Scientist: How does a small helical binder grip a strand surface where greasy side chains lie among charges of both signs? The target is a YbjN domain-containing protein from Ruminococcus: MADEINEKQAERVYETICEMFRDMDFTHTPHDEEMVVTCTVHGDDIPMDIAFYVFPKRQMVSLISLMPFKVPQDKRIDVALAVTTANYGIVDGSFDFDLGSGRIRFRMTESFRESIIGKAQFKYMLSAAASTIDLYNDKFLMMSKGYMSLDQFIDIEMNSMNDADSSDDTESSEED

The starting minibinder is: SFSKLFGLTEEEKEEKKEEIKEAVKEYYDIDDDDLFISDRDLGLYFIFLKMGGEDIPEFVRLFKLYLL

The two are predicted to dock like this:
């Protein structure tokens, strides 16, 4: 009984996500049995594989994207600190880092327990995730390859904060 | 392609479910004979692989809260 109600609520959430993708005319792959919708968003450098997972038992929906590389063991502490630094400035969602494997993922999770989530929310989640991942994924990759140090990552992050604080002055358009 | 990953025999499906179950029990240090890995859970694993995931241990670590 509760399981049937939870399943029907989750099915409604899943259908809403599919409807959002159809309304956007955005290429996606529905997985009806699993209640997962996958897509690829092309960013500046690294394509972003993004999946919405609908979890009936927990009454939660998660957007998850795995970075398509592993951080080598000798870079993992620095990348973990970089992930922590990035997360402090992210309004919604977070990067998760698995020290044991070197995998980074981006995750946004929402409960739909006793609530209704509309298409606009899922469109927001997709847009916010794609923007946030695109902002950081190339830097995490460069750190993994040894082309960017933690100090360089932090400097870039601090300059980004300074540019935002400087507002719309002329210097903000041609910084550095 | 996906066809090979989703074209498993029933025996192969059950073997893969058992692998996932054992990884969950090991990772969480669970001695729970009632732990059940469904066809849906197996499907989630194959989607995880398509989305760039590597193997069952990684799947279990990254999806731990959703499997229990």
């Amino acid at each position: 009984m509760a399981d049937e109600i939870n399943e029907k609520q989750a099915e409604r959430v899943y259908e809403t996500i599919c409807e959002m993708f159809r309304d956007m005319d955005f290429t996606h792959t529905p997985h009806d049995e699993e209640m997962v919708v996958t897509c690829t968003v092309h960013g500046d450098d690294i394509p972003m594989d993004i999946a919405f997972y609908v979890f009936p038992k927990r009454q939660m929906v998660s957007l998850i994207s795995l970075m398509p590389f592993k951080v080598p063991q000798d870079k993992r502490i620095d990348v973990a600190l970089a992930v922590t630094t990035a997360n402090y400035g992210i309004v919604d969602g977070s990067f998760d880092f698995d020290l044991g494997s070197g995998r980074i993922r981006f995750r946004m999770t929402e409960s739909f327990r006793e609530s209704i989530i509309g298409k606009a929310q899922f469109k927001y989640m997709l847009s916010a995730a794609a923007s946030t991942i695109d902002l950081y994924n190339d830097k995490f990759l460069m750190m993994s390859k040894g082309y960017m140090s933690l100090d360089q990552f932090i400097d870039i992050e601090m300059n980004s904060m300074n540019d935002a604080d400087s507002s719309d002055d002329t210097e903000s358009s041609e910084e550095d | 392609s996906f066809s090979k990953l989703f074209g498993l025999t029933e025996e192969e499906k059950e073997e893969k479910k058992e692998e996932i179950k054992e990884a969950v029990k090991e990772y969480y240090d669970i001695d729970d004979d009632d732990l059940f890995i469904s066809d849906r859970d197996l499907g989630l694993y194959f989607i995880f692989l398509k989305m760039g995931g590597e193997d069952i241990p990684e799947f279990v670590r990254l999806f731990k809260l959703y499997l229990l």

Colleague: It has to bury the greasy parts without stranding the charges. All structures and binding outcomes here are predictions, not measurements.

Scientist: What does G43E/F48I/L62I do? In binder helix 3, Gly43 grazes target Glu34 and Phe48 packs against target Leu66. In helix 4, Leu62 hydrogen-bonds to target Arg105 through a backbone contact.

Colleague: It is predicted to weaken binding greatly. No reliable bound structure emerges, so contacts cannot explain why. The start remains the running best.

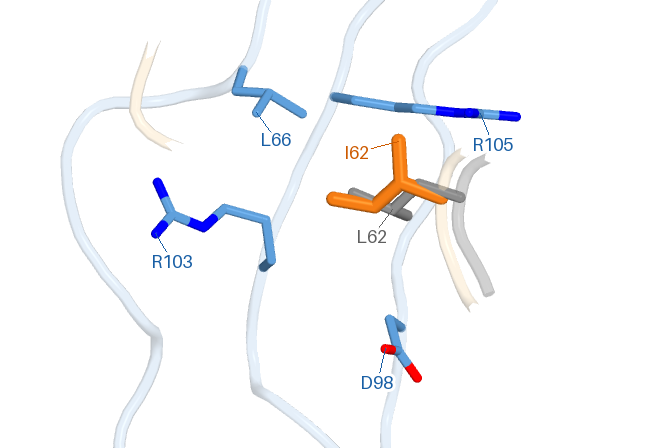
L62I near target Leu66, Asp98 and Arg105, with the old side chain gray, the new orange and target residues blue. Here and below, any dashes link polar atoms that lie close in one sampled model; the text counts only contacts that most of the models share.

Scientist: And G43K/F48Y/L62V, at the same positions?

Colleague: Far inferior by the score. Lys43 gains a salt bridge to target Glu33, and the other two keep their contacts. Possibly valine, branched next to the backbone, suits the helix poorly.

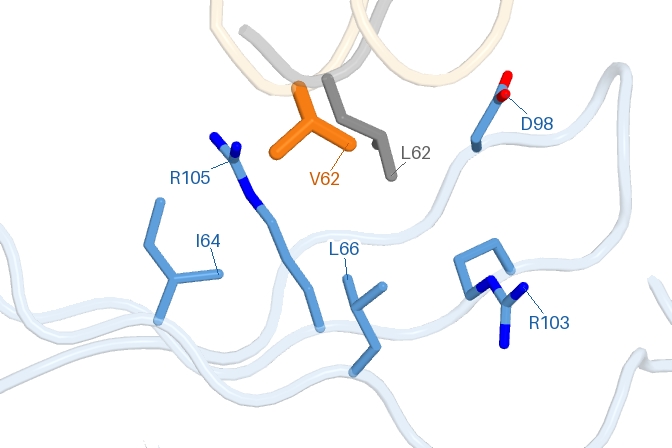
L62V beside target Ile64, Leu66 and Arg105.

Scientist: R40E/L62Q/L68F? Besides Leu62, it changes Arg40, which pairs with target Glu7 and contacts Glu33 and Glu34, and terminal Leu68, which brushes target Arg58.

Colleague: Predicted binding is about unchanged, so the start stays. Glu40 loses the salt bridge, Gln62 adds a hydrogen bond to target Arg105, and Phe68 hardly engages. Loss and gain may cancel.

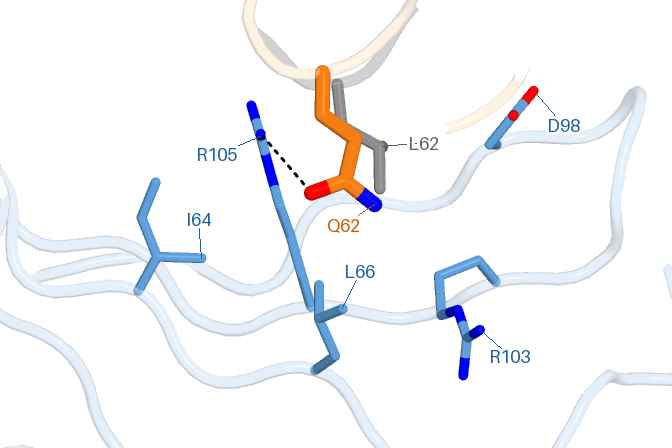
L62Q near target Asp98, Arg103 and Arg105.

Scientist: F48Y/R61D/F63R? Alongside Phe48, it replaces Arg61, salt-bridged to target Asp98, and Phe63, seated on target Tyr53, Phe55 and Ile64.

Colleague: Expect sharply reduced affinity. Tyr48 keeps its contact, but Asp61 faces a like charge and Arg63 finds no stable partner. Repulsion and a vacated hydrophobic patch are both plausible causes.

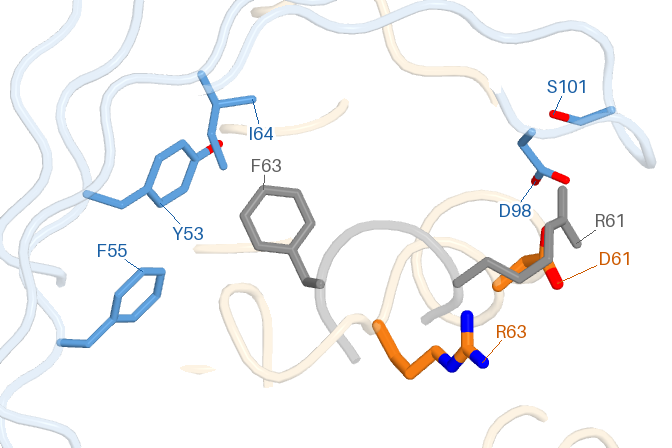
F63R and R61D with target Tyr53, Phe55, Ile64 and Asp98.

Scientist: L62E/Y66N/L68Y? Between Leu62 and Leu68, binder Tyr66 lies on target Phe55 and hydrogen-bonds to target Ser62.

Colleague: It is level by the score and is not kept. Glu62 forms a salt bridge with target Arg105, perhaps offsetting the hydrogen bond lost at position 66. Asn66 still touches target Phe55.

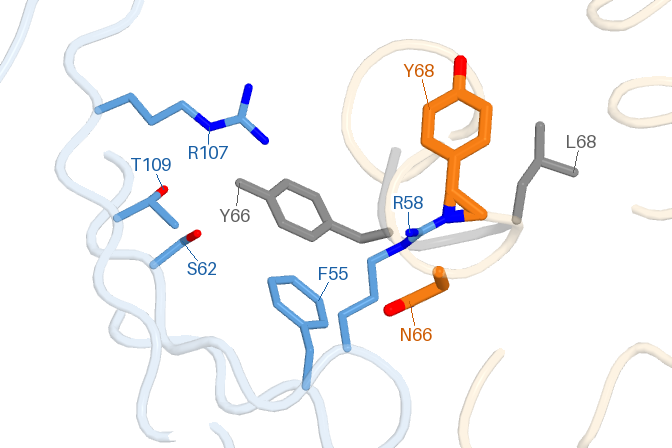
Y66N and L68Y near target Phe55, Arg58 and Ser62.

Scientist: G52A/L62I/Y66K? This revisits Leu62 and Tyr66 and adds loop residue Gly52, whose backbone bonds to target Arg103.

Colleague: This variant is predicted to weaken binding. Ala52 keeps that bond and Ile62 reaches target Leu66, but Lys66 loses target Ser62. Binder Met51 also leaves target Thr38, Asp49 and Ile50, perhaps because alanine restricts the neighboring turn.

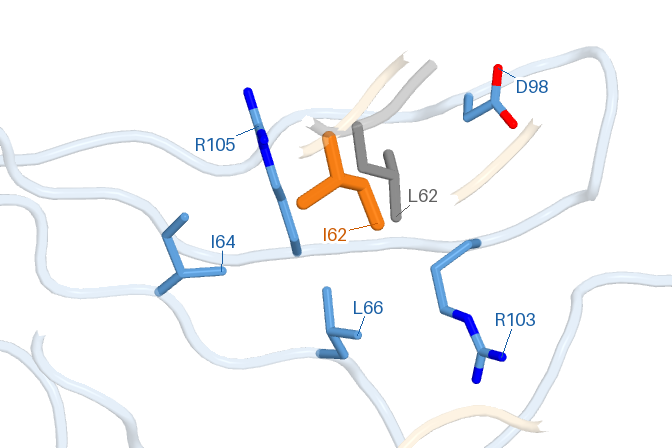
L62I among target Ile64, Leu66 and Arg105.

Scientist: G43N/E58Y/R61K? With Gly43 and Arg61, it changes binder Glu58, which packs and pairs with target Arg103.

Colleague: Affinity is expected to fall. Asn43 hydrogen-bonds to target Glu34 and Lys61 keeps its salt bridge, but Tyr58 offers only packing. Backbone bonds involving binder Leu62 and Leu65 disappear, suggesting that helix 4 shifts.

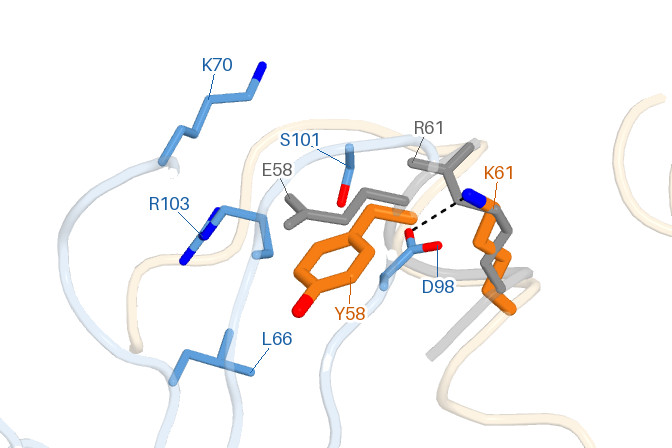
E58Y and R61K near target Leu66, Asp98 and Arg103.

Scientist: G43E/R61N/F63Y, at the positions facing target Glu34, Asp98 and the hydrophobic patch?

Colleague: By the score, it is greatly inferior. Glu43 approaches a like charge, and Asn61 trades a salt bridge for a hydrogen bond. Tyr63 bonds to target Tyr53 but leaves Phe55 and Ile64, so even one hydroxyl may upset the fit.

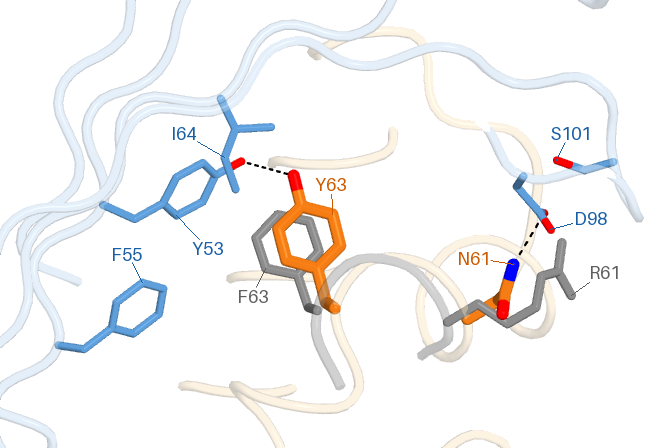
F63Y and R61N with target Tyr53, Phe55 and Asp98.

Scientist: I47F/F63L/L65V? Besides Phe63, it alters Ile47, resting on target His31, Glu34 and Val36, and Leu65, whose backbone bonds to target Arg58.

Colleague: The prediction is much weaker binding, with no trustworthy bound arrangement. Crowding at position 47 or an underfilled patch at 63 is only conjecture.

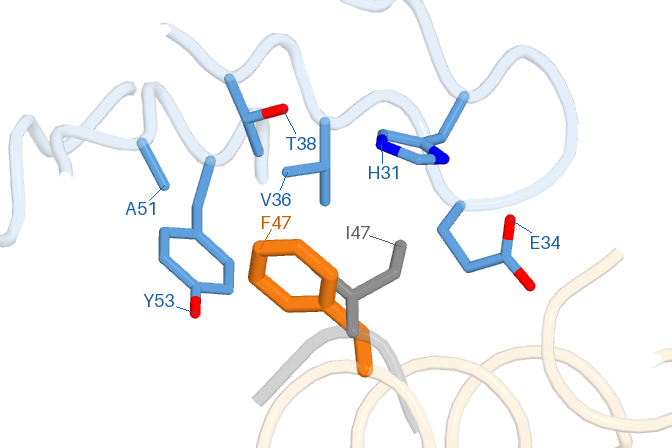
I47F near target His31, Glu34 and Val36.

Scientist: F48L/E54Y/L65N? Phe48 and Leu65 change along with loop residue Glu54, the partner of target Lys70.

Colleague: A large reduction in affinity is expected. Leu48 only skims target Leu66, and Tyr54 swaps its salt bridge for packing on target Leu66 and Arg103. Asn65 keeps the backbone bond. Binder Met51 loses packing too, so helix 3 may sit less snugly.

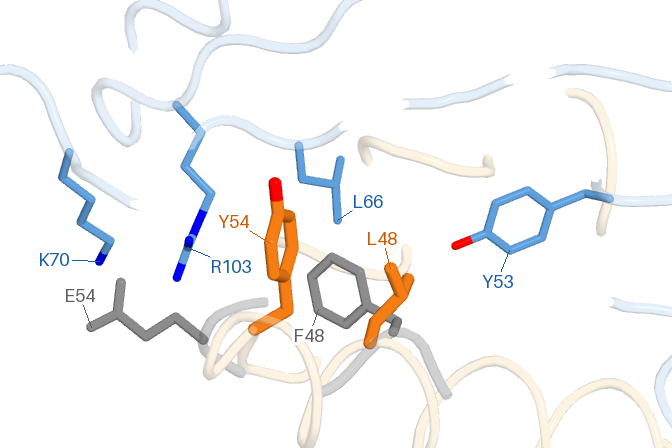
E54Y and F48L near target Leu66, Lys70 and Arg103.

Scientist: G43N/L44N/F63V? This joins changes at Gly43 and Phe63 with one at Leu44, which packs against target Tyr53.

Colleague: It comes out far inferior by the score. Both asparagines contact target Glu34, but Asn44 abandons Tyr53, and Val63 cannot reach target Ile64. Polar contacts probably do not repay the lost hydrophobic burial.

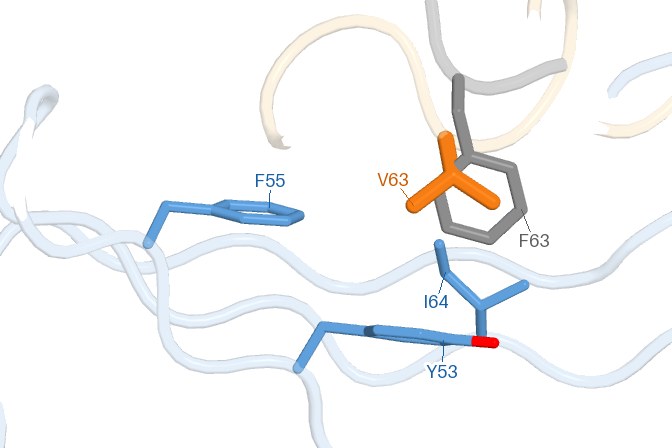
F63V against target Tyr53, Phe55 and Ile64.

Scientist: E58D/F63D/L68D, replacing the partners of target Arg103, the hydrophobic patch and target Arg58?

Colleague: Binding is predicted to weaken. Asp58 pairs with target Lys70 and Arg103, while Asp68 hardly engages. Asp63 holds no lasting contact, the likeliest cost, since carboxylates resist burial.

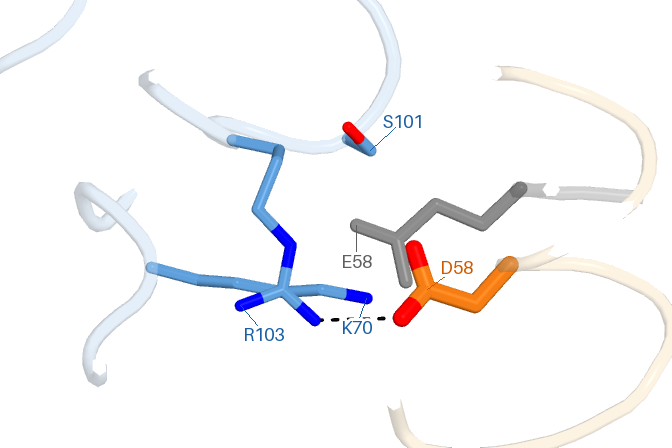
E58D near target Lys70, Ser101 and Arg103.

Scientist: R40Q/M51K/E58I? It removes the charges facing target Glu7 and Arg103, and replaces Met51, lying across target Thr38, Asp49 and Ile50.

Colleague: Expected affinity drops steeply, and the binder has no dependable placement. An earlier variant tolerates losing Arg40, so I suspect the other changes, though no contacts confirm it.

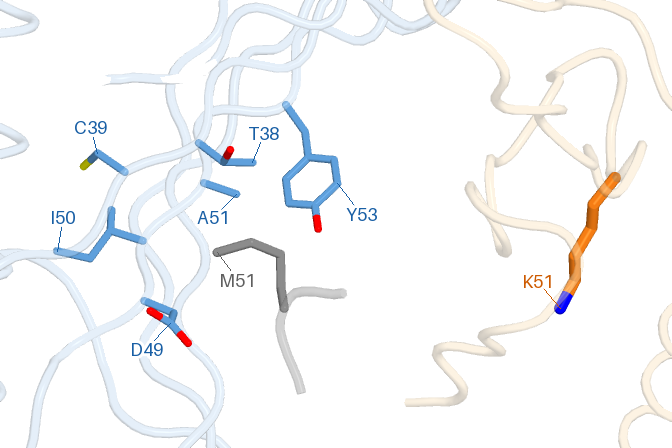
M51K, laid onto the earlier design's pose, near target Thr38, Asp49 and Ile50.

Scientist: F48L/E58D/L68W, at the positions facing target Leu66, Arg103 and Arg58?

Colleague: Inferior by the score, so the start is still the running best. Asp58 keeps the salt bridge without the packing, and Leu48 and Trp68 make only glancing contact. Binder Phe63 loses target Tyr53 and Ile64, suggesting that the smaller side chains let the interface slip.

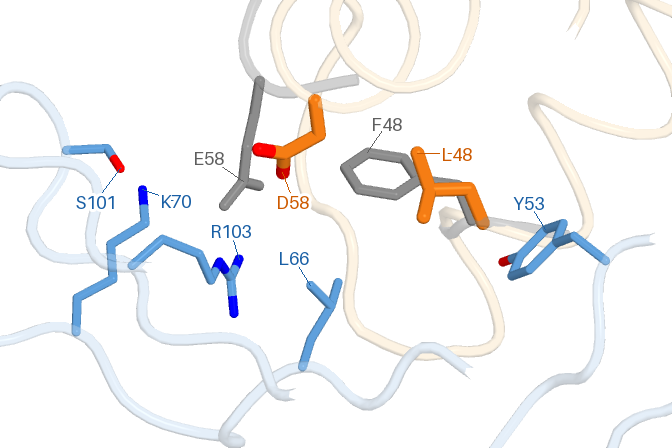
E58D and F48L near target Tyr53, Leu66 and Arg103.

Scientist: Y27E/L62M/Y66F? Tyr27 in helix 2 has no lasting target contact, Leu62 meets target Arg105, and Tyr66 meets target Phe55 and Ser62.

Colleague: This is predicted to strengthen binding and becomes the running best. Glu27 stays uninvolved. Met62 keeps the backbone bond and packs on target Leu66 and Arg105. Phe66 gives up the hydrogen bond but packs on target Arg58 as well as Phe55. Broader packing may explain the gain, though no change is isolated.

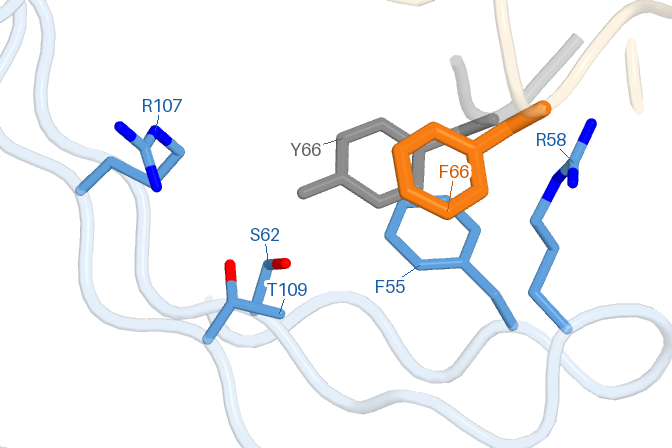
Y66F near target Phe55, Arg58 and Ser62.

Scientist: On that design, what about L5K/L44I/L65Q? Leu5 in helix 1 has no stable partner, Leu44 touches target Tyr53, and Leu65's backbone bonds to target Arg58.

Colleague: It is expected to enhance affinity, so these changes are kept too. Lys5 hydrogen-bonds to target His31 and pairs with Glu34. Ile44 retains target Tyr53 and adds Glu34, which binder Phe6 now also touches. Gln65 preserves the backbone bond. Recruiting helix 1 plausibly helps, but the changes share the credit.

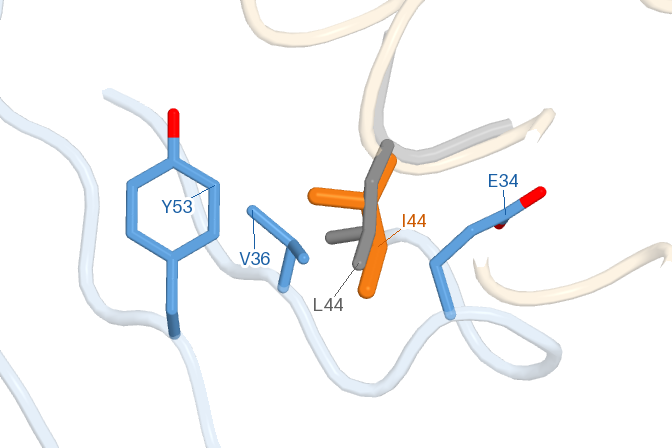
L44I near target Glu34, Val36 and Tyr53.

Scientist: Which design is best overall?

Colleague: The one carrying L5K/Y27E/L44I/L62M/L65Q/Y66F, superior to the start by the score and with a confidently predicted interface: SFSKKFGLTEEEKEEKKEEIKEAVKEEYDIDDDDLFISDRDLGIYFIFLKMGGEDIPEFVRMFKQFLL

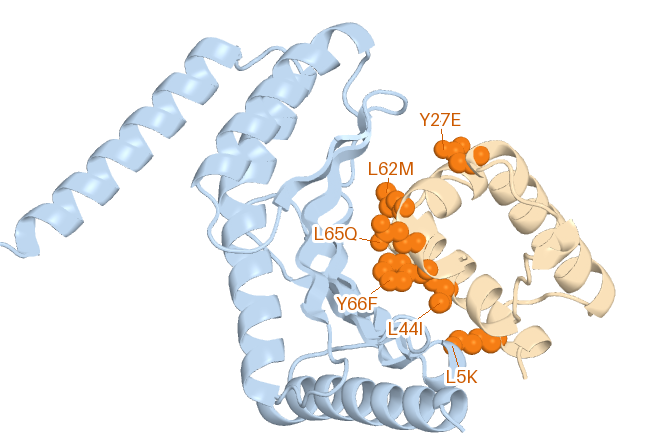
The whole final complex, with the target pale blue, the binder pale orange and changed side chains as orange spheres.

Scientist: So what does this target want from a binder?

Colleague: The predictions favor a hydrophobic center: binder Phe63 on target Tyr53, Phe55 and Ile64, Phe48 on target Leu66, and Ile44, Ile47 and Met51 along the strands. They also favor flexible methionine at 62 and phenylalanine at 66. Around this, they favor complementary charges: binder Lys5, Glu54, Glu58 and Arg61 facing target Glu34, Lys70, Arg103 and Asp98, respectively. Arg40 seems more negotiable, and position 68 offers little.

Every variant replacing Gly43, Phe48, Glu58, Arg61 or Phe63 has weaker predicted binding, as does every one with valine or isoleucine at 62. Because changes come in groups, these are patterns rather than individual verdicts. The predictions argue chiefly against putting charges on the hydrophobic patch, shrinking the central rings, and placing acids beside the target's acids.